# A helical minibinder against a bacterial integron gene cassette protein

The binder covered a surface of a bacterial integron gene cassette protein formed by helices and their neighbouring loops. Nonpolar side chains and glycines lay across the middle, with charged residues around the rim. The 85-residue binder met this surface with two helices.

Target: MSGLGECPGEPLVGDDVSGYPPVIRSFNVDVGYLDDSTTVREGLCGVFGPTAVCDEGSFLAVTIPEDYKNQTLILHWIGVLKEMGCDVRTFS

Starting binder: SPEIEEALKRLIRLIKRLLRKIIDIIKYVIRKIRKALGKKNPSEEELADIAQMIKGATRFHVVVIKFIVKQIKKFIEKRREKEQQ

Computed backbone of the complex, before any changes:
């Protein structure tokens, strides 16, 4: 019985425009178990620019530049990081 | 040994998943390029976005390659340790 209703949730009726994902403005990358945070940092600097990435010791803090508008591509990069085993937390 | 064979299977699956993600990024970038090439006058902003995507994709592949090489090295060391028992 719990399998019924797994269809995507119904949209809200009326003028509500909910369901859009929040715009990602920054994200934190925990690379501790990879033990190669330098390589990940350099890659993130290559994608977002060197000033976008701050090494906080236990994680890398990435601030999305305002001129980087492609949210779909940000999600793709986050997906790659997660597949490599990084723990990624996003902020809007 | 069954332990080493399972570790190899996990490694291959990981590599396949990573390659799939990279291919998806490449496909996305190619679609953006095709859209821009179909326009008579693509905007300067659109062209800058494409350049940013290409730069990022080329730079980040080094990260993925280095990670894969490291995972292969870990597997080889694990296999070597098992053989020395």
């Amino acid at each position: 019985m719990s399998g019924l209703g797994e269809c995507p949730g119904e949209p809200l009726v009326g003028d509500d425009v909910s369901g859009y994902p929040p715009v990602i403005r920054s994200f934190n990358v925990d690379v501790g178990y990879l033990d190669d945070s330098t390589t990940v940092r350099e890659g993130l600097c290559g994608v977002f620019g060197p000033t976008a990435v701050c090494d906080e010791g236990s994680f890398l803090a990435v601030t999305i530049p305002e001129d980087y508008k492609n949210q779909t591509l940000i999600l793709h990069w986050i997906g790659v990081l997660k597949e490599m085993g990084c723990d990624v937390r996003t902020f809007s | 040994s069954p332990e080493i064979e399972e570790a190899l299977k996990r490694l291959i699956r990981l590599i396949k998943r990573l390659l799939r993600k990279i291919i998806d990024i490449i496909k996305y970038v190619i679609r953006k390029i095709r859209k821009a090439l179909g326009k008579k006058n693509p905007s300067e902003e659109e062209l800058a976005d494409i350049a940013q995507m290409i730069k990022g994709a080329t730079r980040f592949h080094v990260v993925v390659i280095k990670f894969i090489v490291k995972q292969i090295k870990k597997f080889i060391e694990k296999r070597r340790e098992k053989e020395q028992q």

All structures and outcomes were computed rather than measured, with each change judged by how a structure prediction model rated the interface. Each candidate carried several swaps in the binder and was compared with the parent, the best design up to that point.

## Helix 1 and the patch around target Met84

Candidate 1 combined Leu18Ser, Lys21His, Lys66Arg and Phe67Leu, and was far less likely to bind, by the model. The binder's Leu18 and Phe67 had both rested against target Met84, so shrinking them may have stripped cover from that nonpolar patch. No reliable pose emerged to check this.

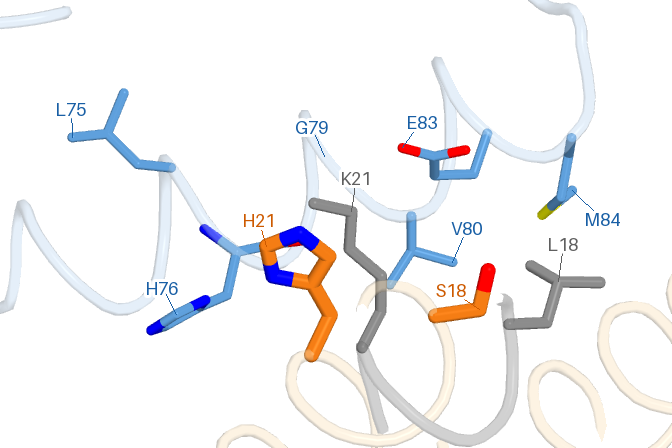
Lys21His and Leu18Ser near target His76, Gly79, Val80, Glu83 and Met84, with old side chains gray, new ones orange and target residues blue. Only one of the repeated predictions is pictured each time, with dashes for its possible hydrogen bonds; a bond that most other predictions lack is treated as absent in the text.

With Lys21Leu, Tyr28Leu, Glu45Thr and Gln52Arg, candidate 2 had a weaker modelled interaction. The binder shifted, and its residue 21 moved from target Gly79 and Glu83 to Leu73, His76 and Trp77. That new packing apparently did not repay the loss of the hydrogen bond from Tyr28 to target Asn70 and the salt bridge from Glu45 to target Lys69.

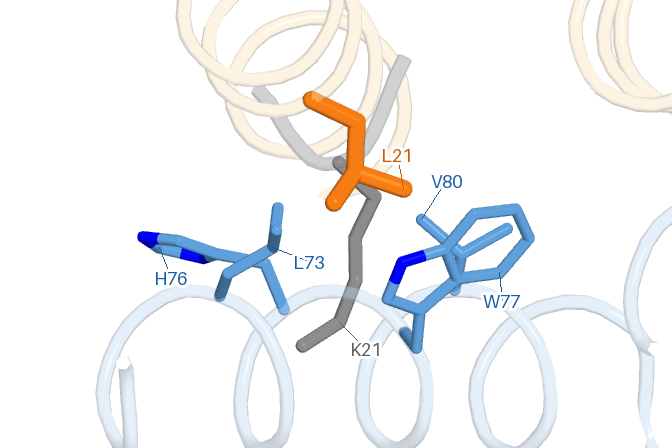
Lys21Leu beside target Leu73, His76, Trp77 and Val80, with the old binder laid onto the new pose.

The predicted effect of Tyr28Thr and Gln52Asp in candidate 3 was negative. The tyrosine had lain against target Asn70, Thr72 and Leu73, whereas threonine only grazed His76. Aspartate lost the glutamine's contact with target Tyr68. Both replacements were probably too short to reach their old partners.

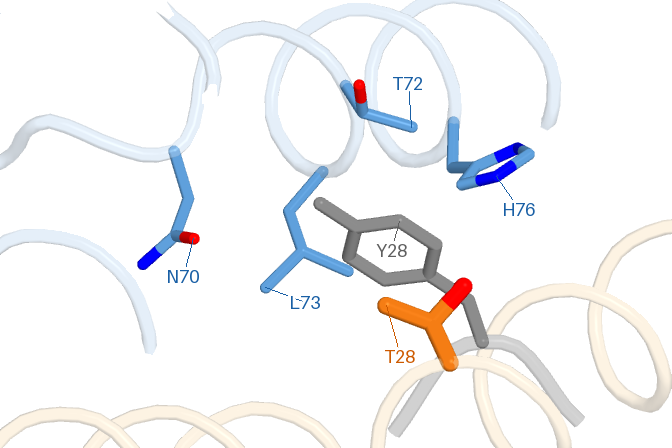
Tyr28Thr with target Asn70, Thr72, Leu73 and His76.

Candidate 4 paired Val64Phe with Phe67Met, and the modelled interaction became much weaker. In the parent, Val64 brushed target Val80 and Met84, while Phe67 sat against Leu34 and Met84. Crowding at 64 or losing the rigid ring at 67 could have been responsible, but the new pose was too uncertain to tell.

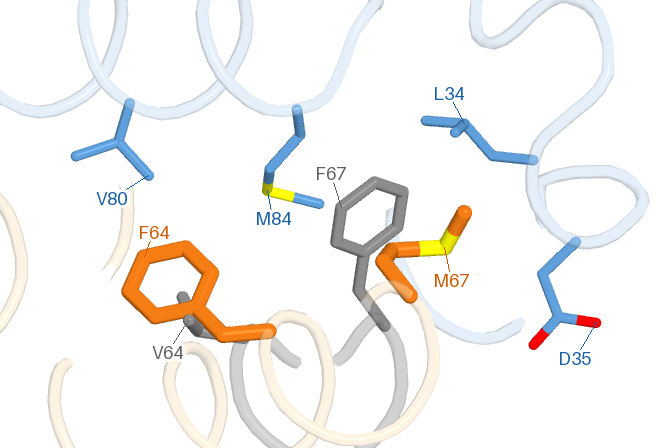
Phe67Met and Val64Phe near target Leu34, Asp35, Val80 and Met84.

## The target's Trp77 helix and its surroundings

Ile25Thr and Asp49Gln left candidate 5 about as likely to bind as the parent, by the model. Threonine kept the isoleucine's contact with target Trp77 but lost His76, and glutamine hardly reached target Lys69. A salt bridge appeared between binder Lys74 and target Asp35, perhaps offsetting the lost packing. The parent was kept.

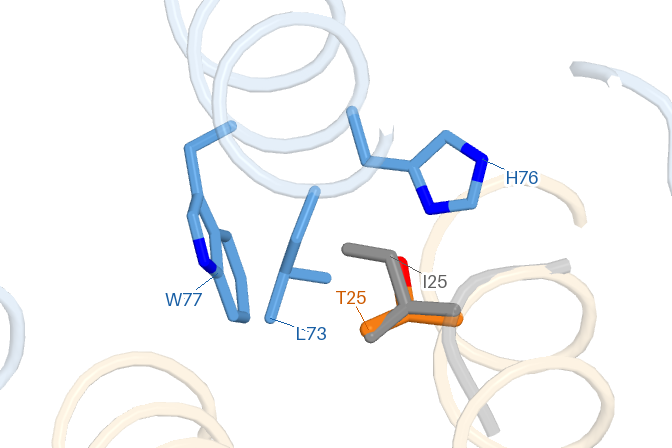
Ile25Thr beside target Leu73, His76 and Trp77, with the old binder laid onto the new pose.

Candidate 6 carried Arg17Glu, Asp24Ser, Tyr28Arg and Lys70Glu, with a strongly negative predicted effect. Glu17 replaced a salt bridge to target Glu83 with a like-charge encounter, and Glu70 put another negative charge near target Asp35. Repulsion was a likely cause, although Arg28 also gave up most of the tyrosine's contacts.

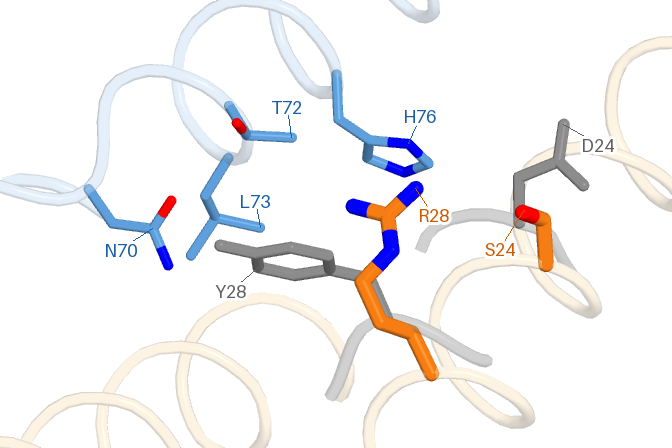
Tyr28Arg and Asp24Ser near target Asn70, Thr72, Leu73 and His76.

Arg59Leu and Phe60Trp weakened the modelled interaction in candidate 7. Leucine lay on target Gly46 as arginine had, and tryptophan met the same target residues as phenylalanine: Gly43, Leu44, Val47, Trp77, Val80 and Leu81. The contacts did not explain the decline, though the larger ring may have fitted this pocket poorly.

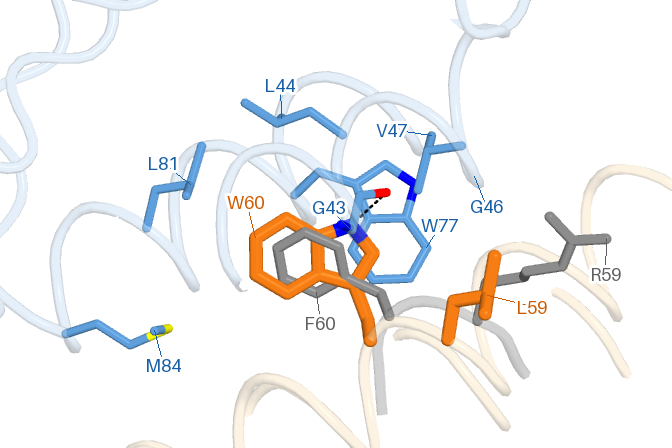
Phe60Trp and Arg59Leu with target Gly43, Leu44, Gly46, Val47, Trp77, Leu81 and Met84.

Candidate 8, with Leu18Phe and Met53Ile, was less likely to bind, by the model. Phenylalanine found no partners beyond the leucine's, target Glu83 and Met84. Isoleucine held on to target Leu73 but lost Asn70, possibly because it lacked methionine's reach.

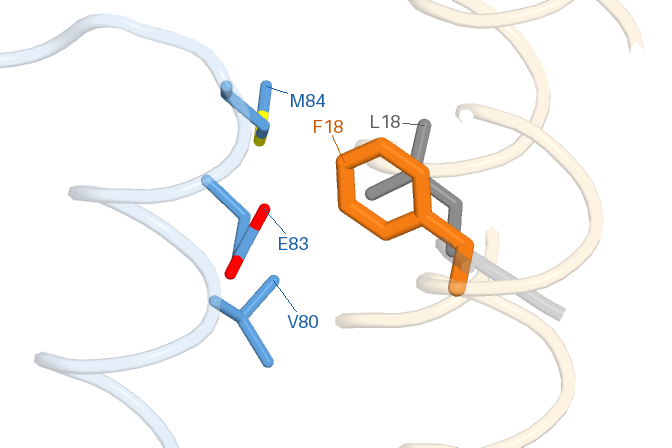
Leu18Phe beside target Val80, Glu83 and Met84.

In candidate 9, Glu45Ser, Asp49Lys, Arg59Asn and Phe67Val had a large negative predicted effect. The swaps removed the acid that paired with target Lys69 and the ring that covered target Leu34 and Met84. With no dependable pose, their separate roles stayed unclear.

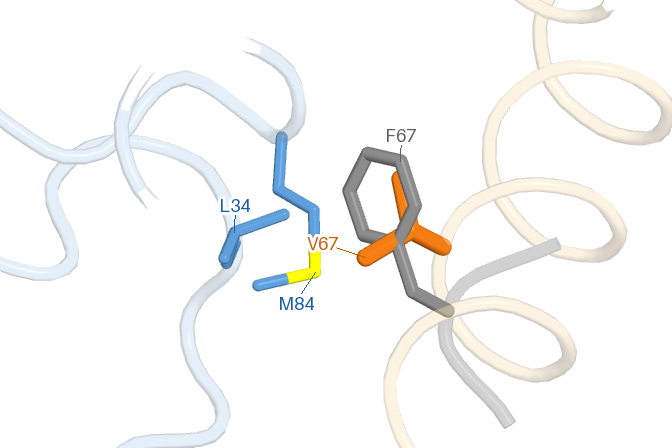
Phe67Val near target Leu34 and Met84.

Candidate 10 brought in Ile25Leu and Phe60Leu, and the modelled interaction grew stronger. Binder residue 25 traded target Trp77 for Leu73 while keeping His76. Leu60 touched only Trp77 and Val80 of the phenylalanine's pocket, but binder Arg59 gained target Val47, Val63 gained Trp77, and Lys74 paired with Asp35. A smaller residue at 60 may have let helix 2 settle better, even though Tyr28 lost its hydrogen bond. This became the parent.

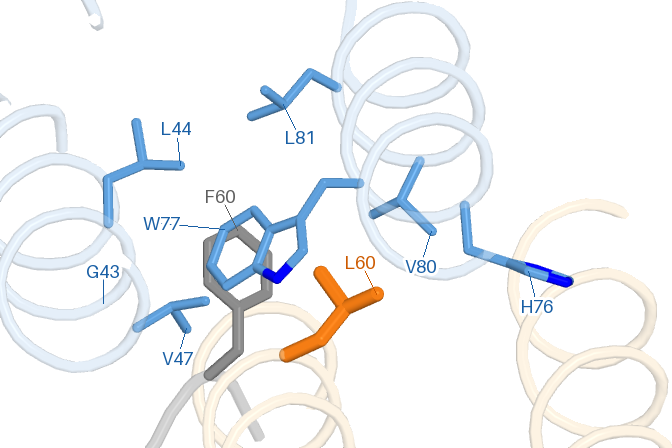
Phe60Leu with target Gly43, Leu44, Val47, His76, Trp77, Val80 and Leu81.

The predicted effect was negative for Leu60Val and Lys74Ile in candidate 11. Valine still touched target Trp77 and Val80, though it may have filled the space less well. The clearer loss was at binder position 74, where isoleucine could not form the salt bridge to target Asp35.

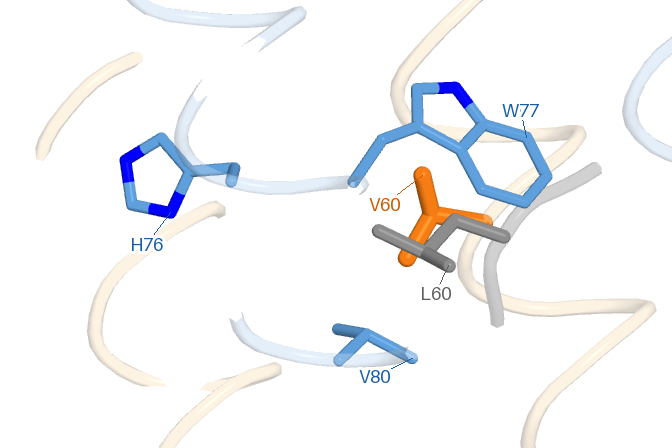
Leu60Val beside target His76, Trp77 and Val80.

## Helix 2 over target Gly46 and Trp77

Tyr28Phe, Lys32Glu, Ala48Glu and Arg59Leu made candidate 12 more likely to bind, by the model, and it became the parent. Phe28 kept target Thr72 and added Asn70, while Leu59 covered target Gly46 and Val47, a nonpolar spot suited to leucine. Neither glutamate made steady contact. New hydrogen bonds joined binder Lys55 to the backbone of target Gly46, and the backbone of binder Gly56 to target Trp77. Arg59Leu had also been in candidate 7, so its value may have depended on its neighbours, or the gain came from other swaps.

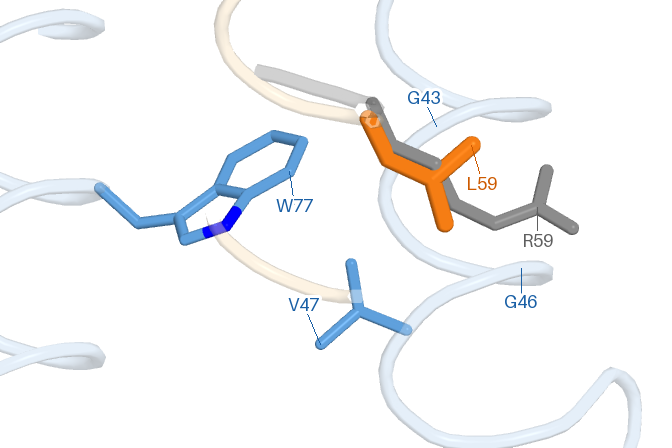
Arg59Leu with target Gly43, Gly46, Val47 and Trp77.

Candidate 13 introduced Lys55His and Leu60Ile, and the modelled interaction weakened. Histidine lost the lysine's hydrogen bond to target Gly46, and the bond from binder Gly56 to target Trp77 vanished too. Isoleucine kept the leucine's partners, now target His76, Trp77 and Val80, so the missing hydrogen bonds seemed the likelier cause.

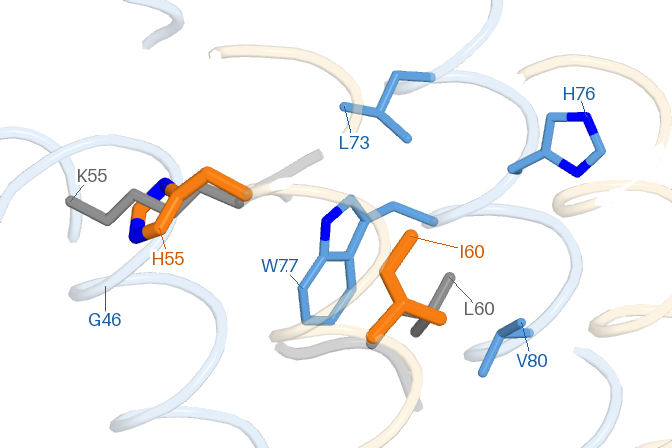
Leu60Ile and Lys55His near target Gly46, Leu73, His76, Trp77 and Val80.

For candidate 14, Phe28Asp, Gly56Val, Ala57Val and Lys74Pro had a strongly negative predicted effect. Asp28 hydrogen-bonded to target His76 but gave up the ring's packing. Val56 touched target Leu73 and lost the backbone bond to Trp77, suggesting that glycine had allowed a closer approach. Proline removed the salt bridge to target Asp35 and may have disturbed helix 2.

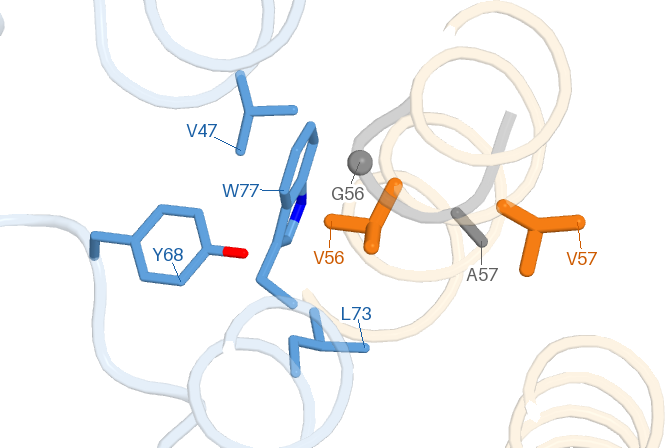
Gly56Val and Ala57Val near target Val47, Tyr68, Leu73 and Trp77.

Arg17Lys and Val63His left candidate 15 far less likely to bind, by the model. Lysine touched target Glu83 without the arginine's salt bridge, despite having the same charge. Valine had nestled among target Thr39, Trp77 and Met84, whereas histidine met Thr39 and Val40. The larger, polar ring may have unseated the helix, since the bond from binder Gly56 to target Trp77 also disappeared.

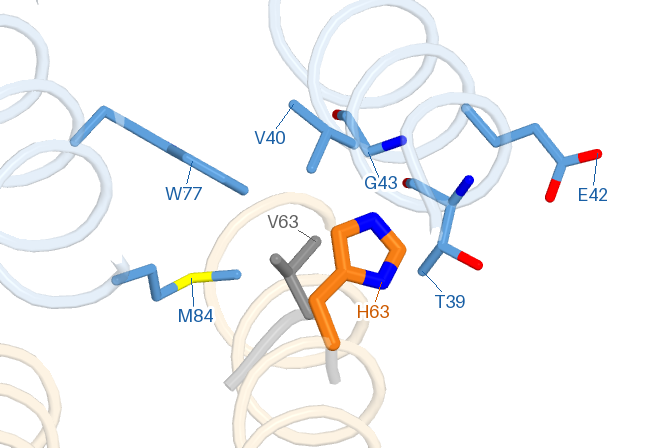
Val63His with target Thr39, Val40, Glu42, Gly43, Trp77 and Met84.

## The target's loops and charged rim

With Glu45Asp and Asp49Asn in candidate 16, the modelled interaction was essentially unchanged, and the parent stayed. The shorter acid at 45 lost the salt bridge to target Lys69, while Asn49 gained a hydrogen bond to target Asn70. One polar contact may have made up for the other.

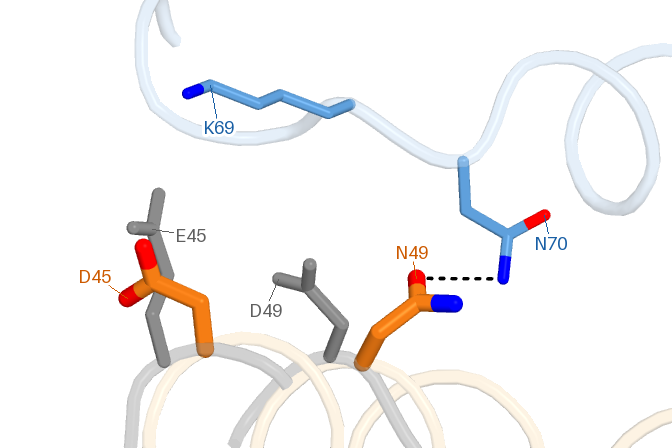
Asp49Asn and Glu45Asp beside target Lys69 and Asn70.

Candidate 17 combined Phe28Leu, Phe67Ile, Lys70Arg and Gln71Leu, and its modelled interaction was much weaker. Ile67 and Leu71 reached target Leu34, and Arg70 added hydrogen bonds to that loop's backbone while keeping the salt bridge to target Asp36. However, binder Leu28 lost target Asn70, Val63 lost Met84, and Lys74 lost Asp35. The added contacts may have come at the expense of the overall fit.

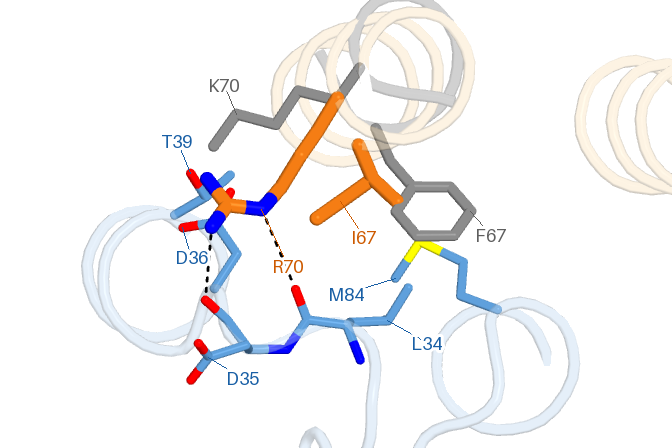
Phe67Ile and Lys70Arg with target Leu34, Asp35, Asp36, Thr39 and Met84.

Arg17Gln, Leu18Ala, Ala57Leu and Lys70Ile gave candidate 18 a large negative predicted effect. Neutral side chains replaced the partners of target Glu83 and Asp36, which plausibly loosened both edges of the interface. The model could not place this binder with confidence.

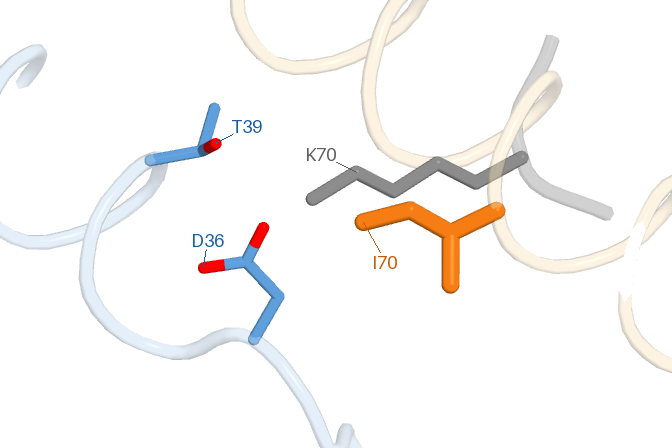
Lys70Ile near target Asp36 and Thr39.

## What the surface favored

The best design was candidate 12, which carried Ile25Leu, Tyr28Phe, Lys32Glu, Ala48Glu, Arg59Leu and Phe60Leu. By the model it was far more likely to bind than the starting design, and its interface was predicted with confidence.

Final binder: SPEIEEALKRLIRLIKRLLRKIIDLIKFVIREIRKALGKKNPSEEELEDIAQMIKGATLLHVVVIKFIVKQIKKFIEKRREKEQQ

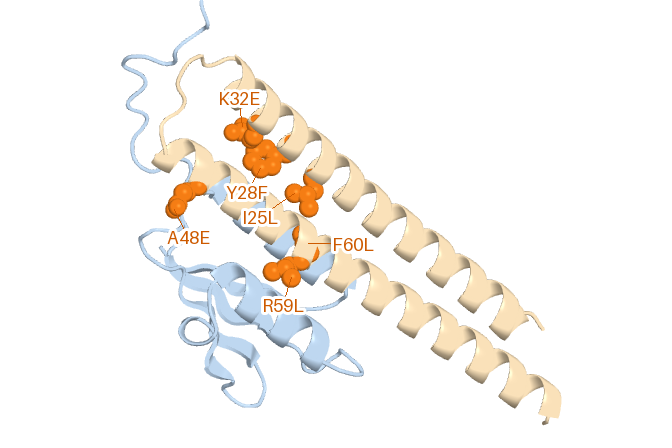
The final complex, with the target pale blue, the binder pale orange and side chains that differ from the start as orange spheres.

Because swaps came in groups, the preferences at single positions were inferences. At the centre, the predictions favored moderately sized nonpolar binder residues: Leu25 on target His76, Leu59 on Gly46 and Val47, Leu60 on Trp77 and Val80, and Val63 between Thr39, Trp77 and Met84. Binder Lys55 and Gly56 supplied hydrogen bonds alongside them. Aromatic rings were favored at binder position 28, over target Asn70 and Thr72, and at 67, over target Met84.

At the rim, the predictions favored positive binder residues facing the target's acids: Arg17 for Glu83, Lys70 for Asp36 and Lys74 for Asp35. The salt bridge from binder Glu45 to target Lys69 appeared replaceable. The changes to avoid, by the model, were acidic or neutral residues at those positive positions, nonaromatic residues at 28 or 67, added bulk at 56 or 63, and tryptophan, valine or isoleucine in place of the leucine at 60.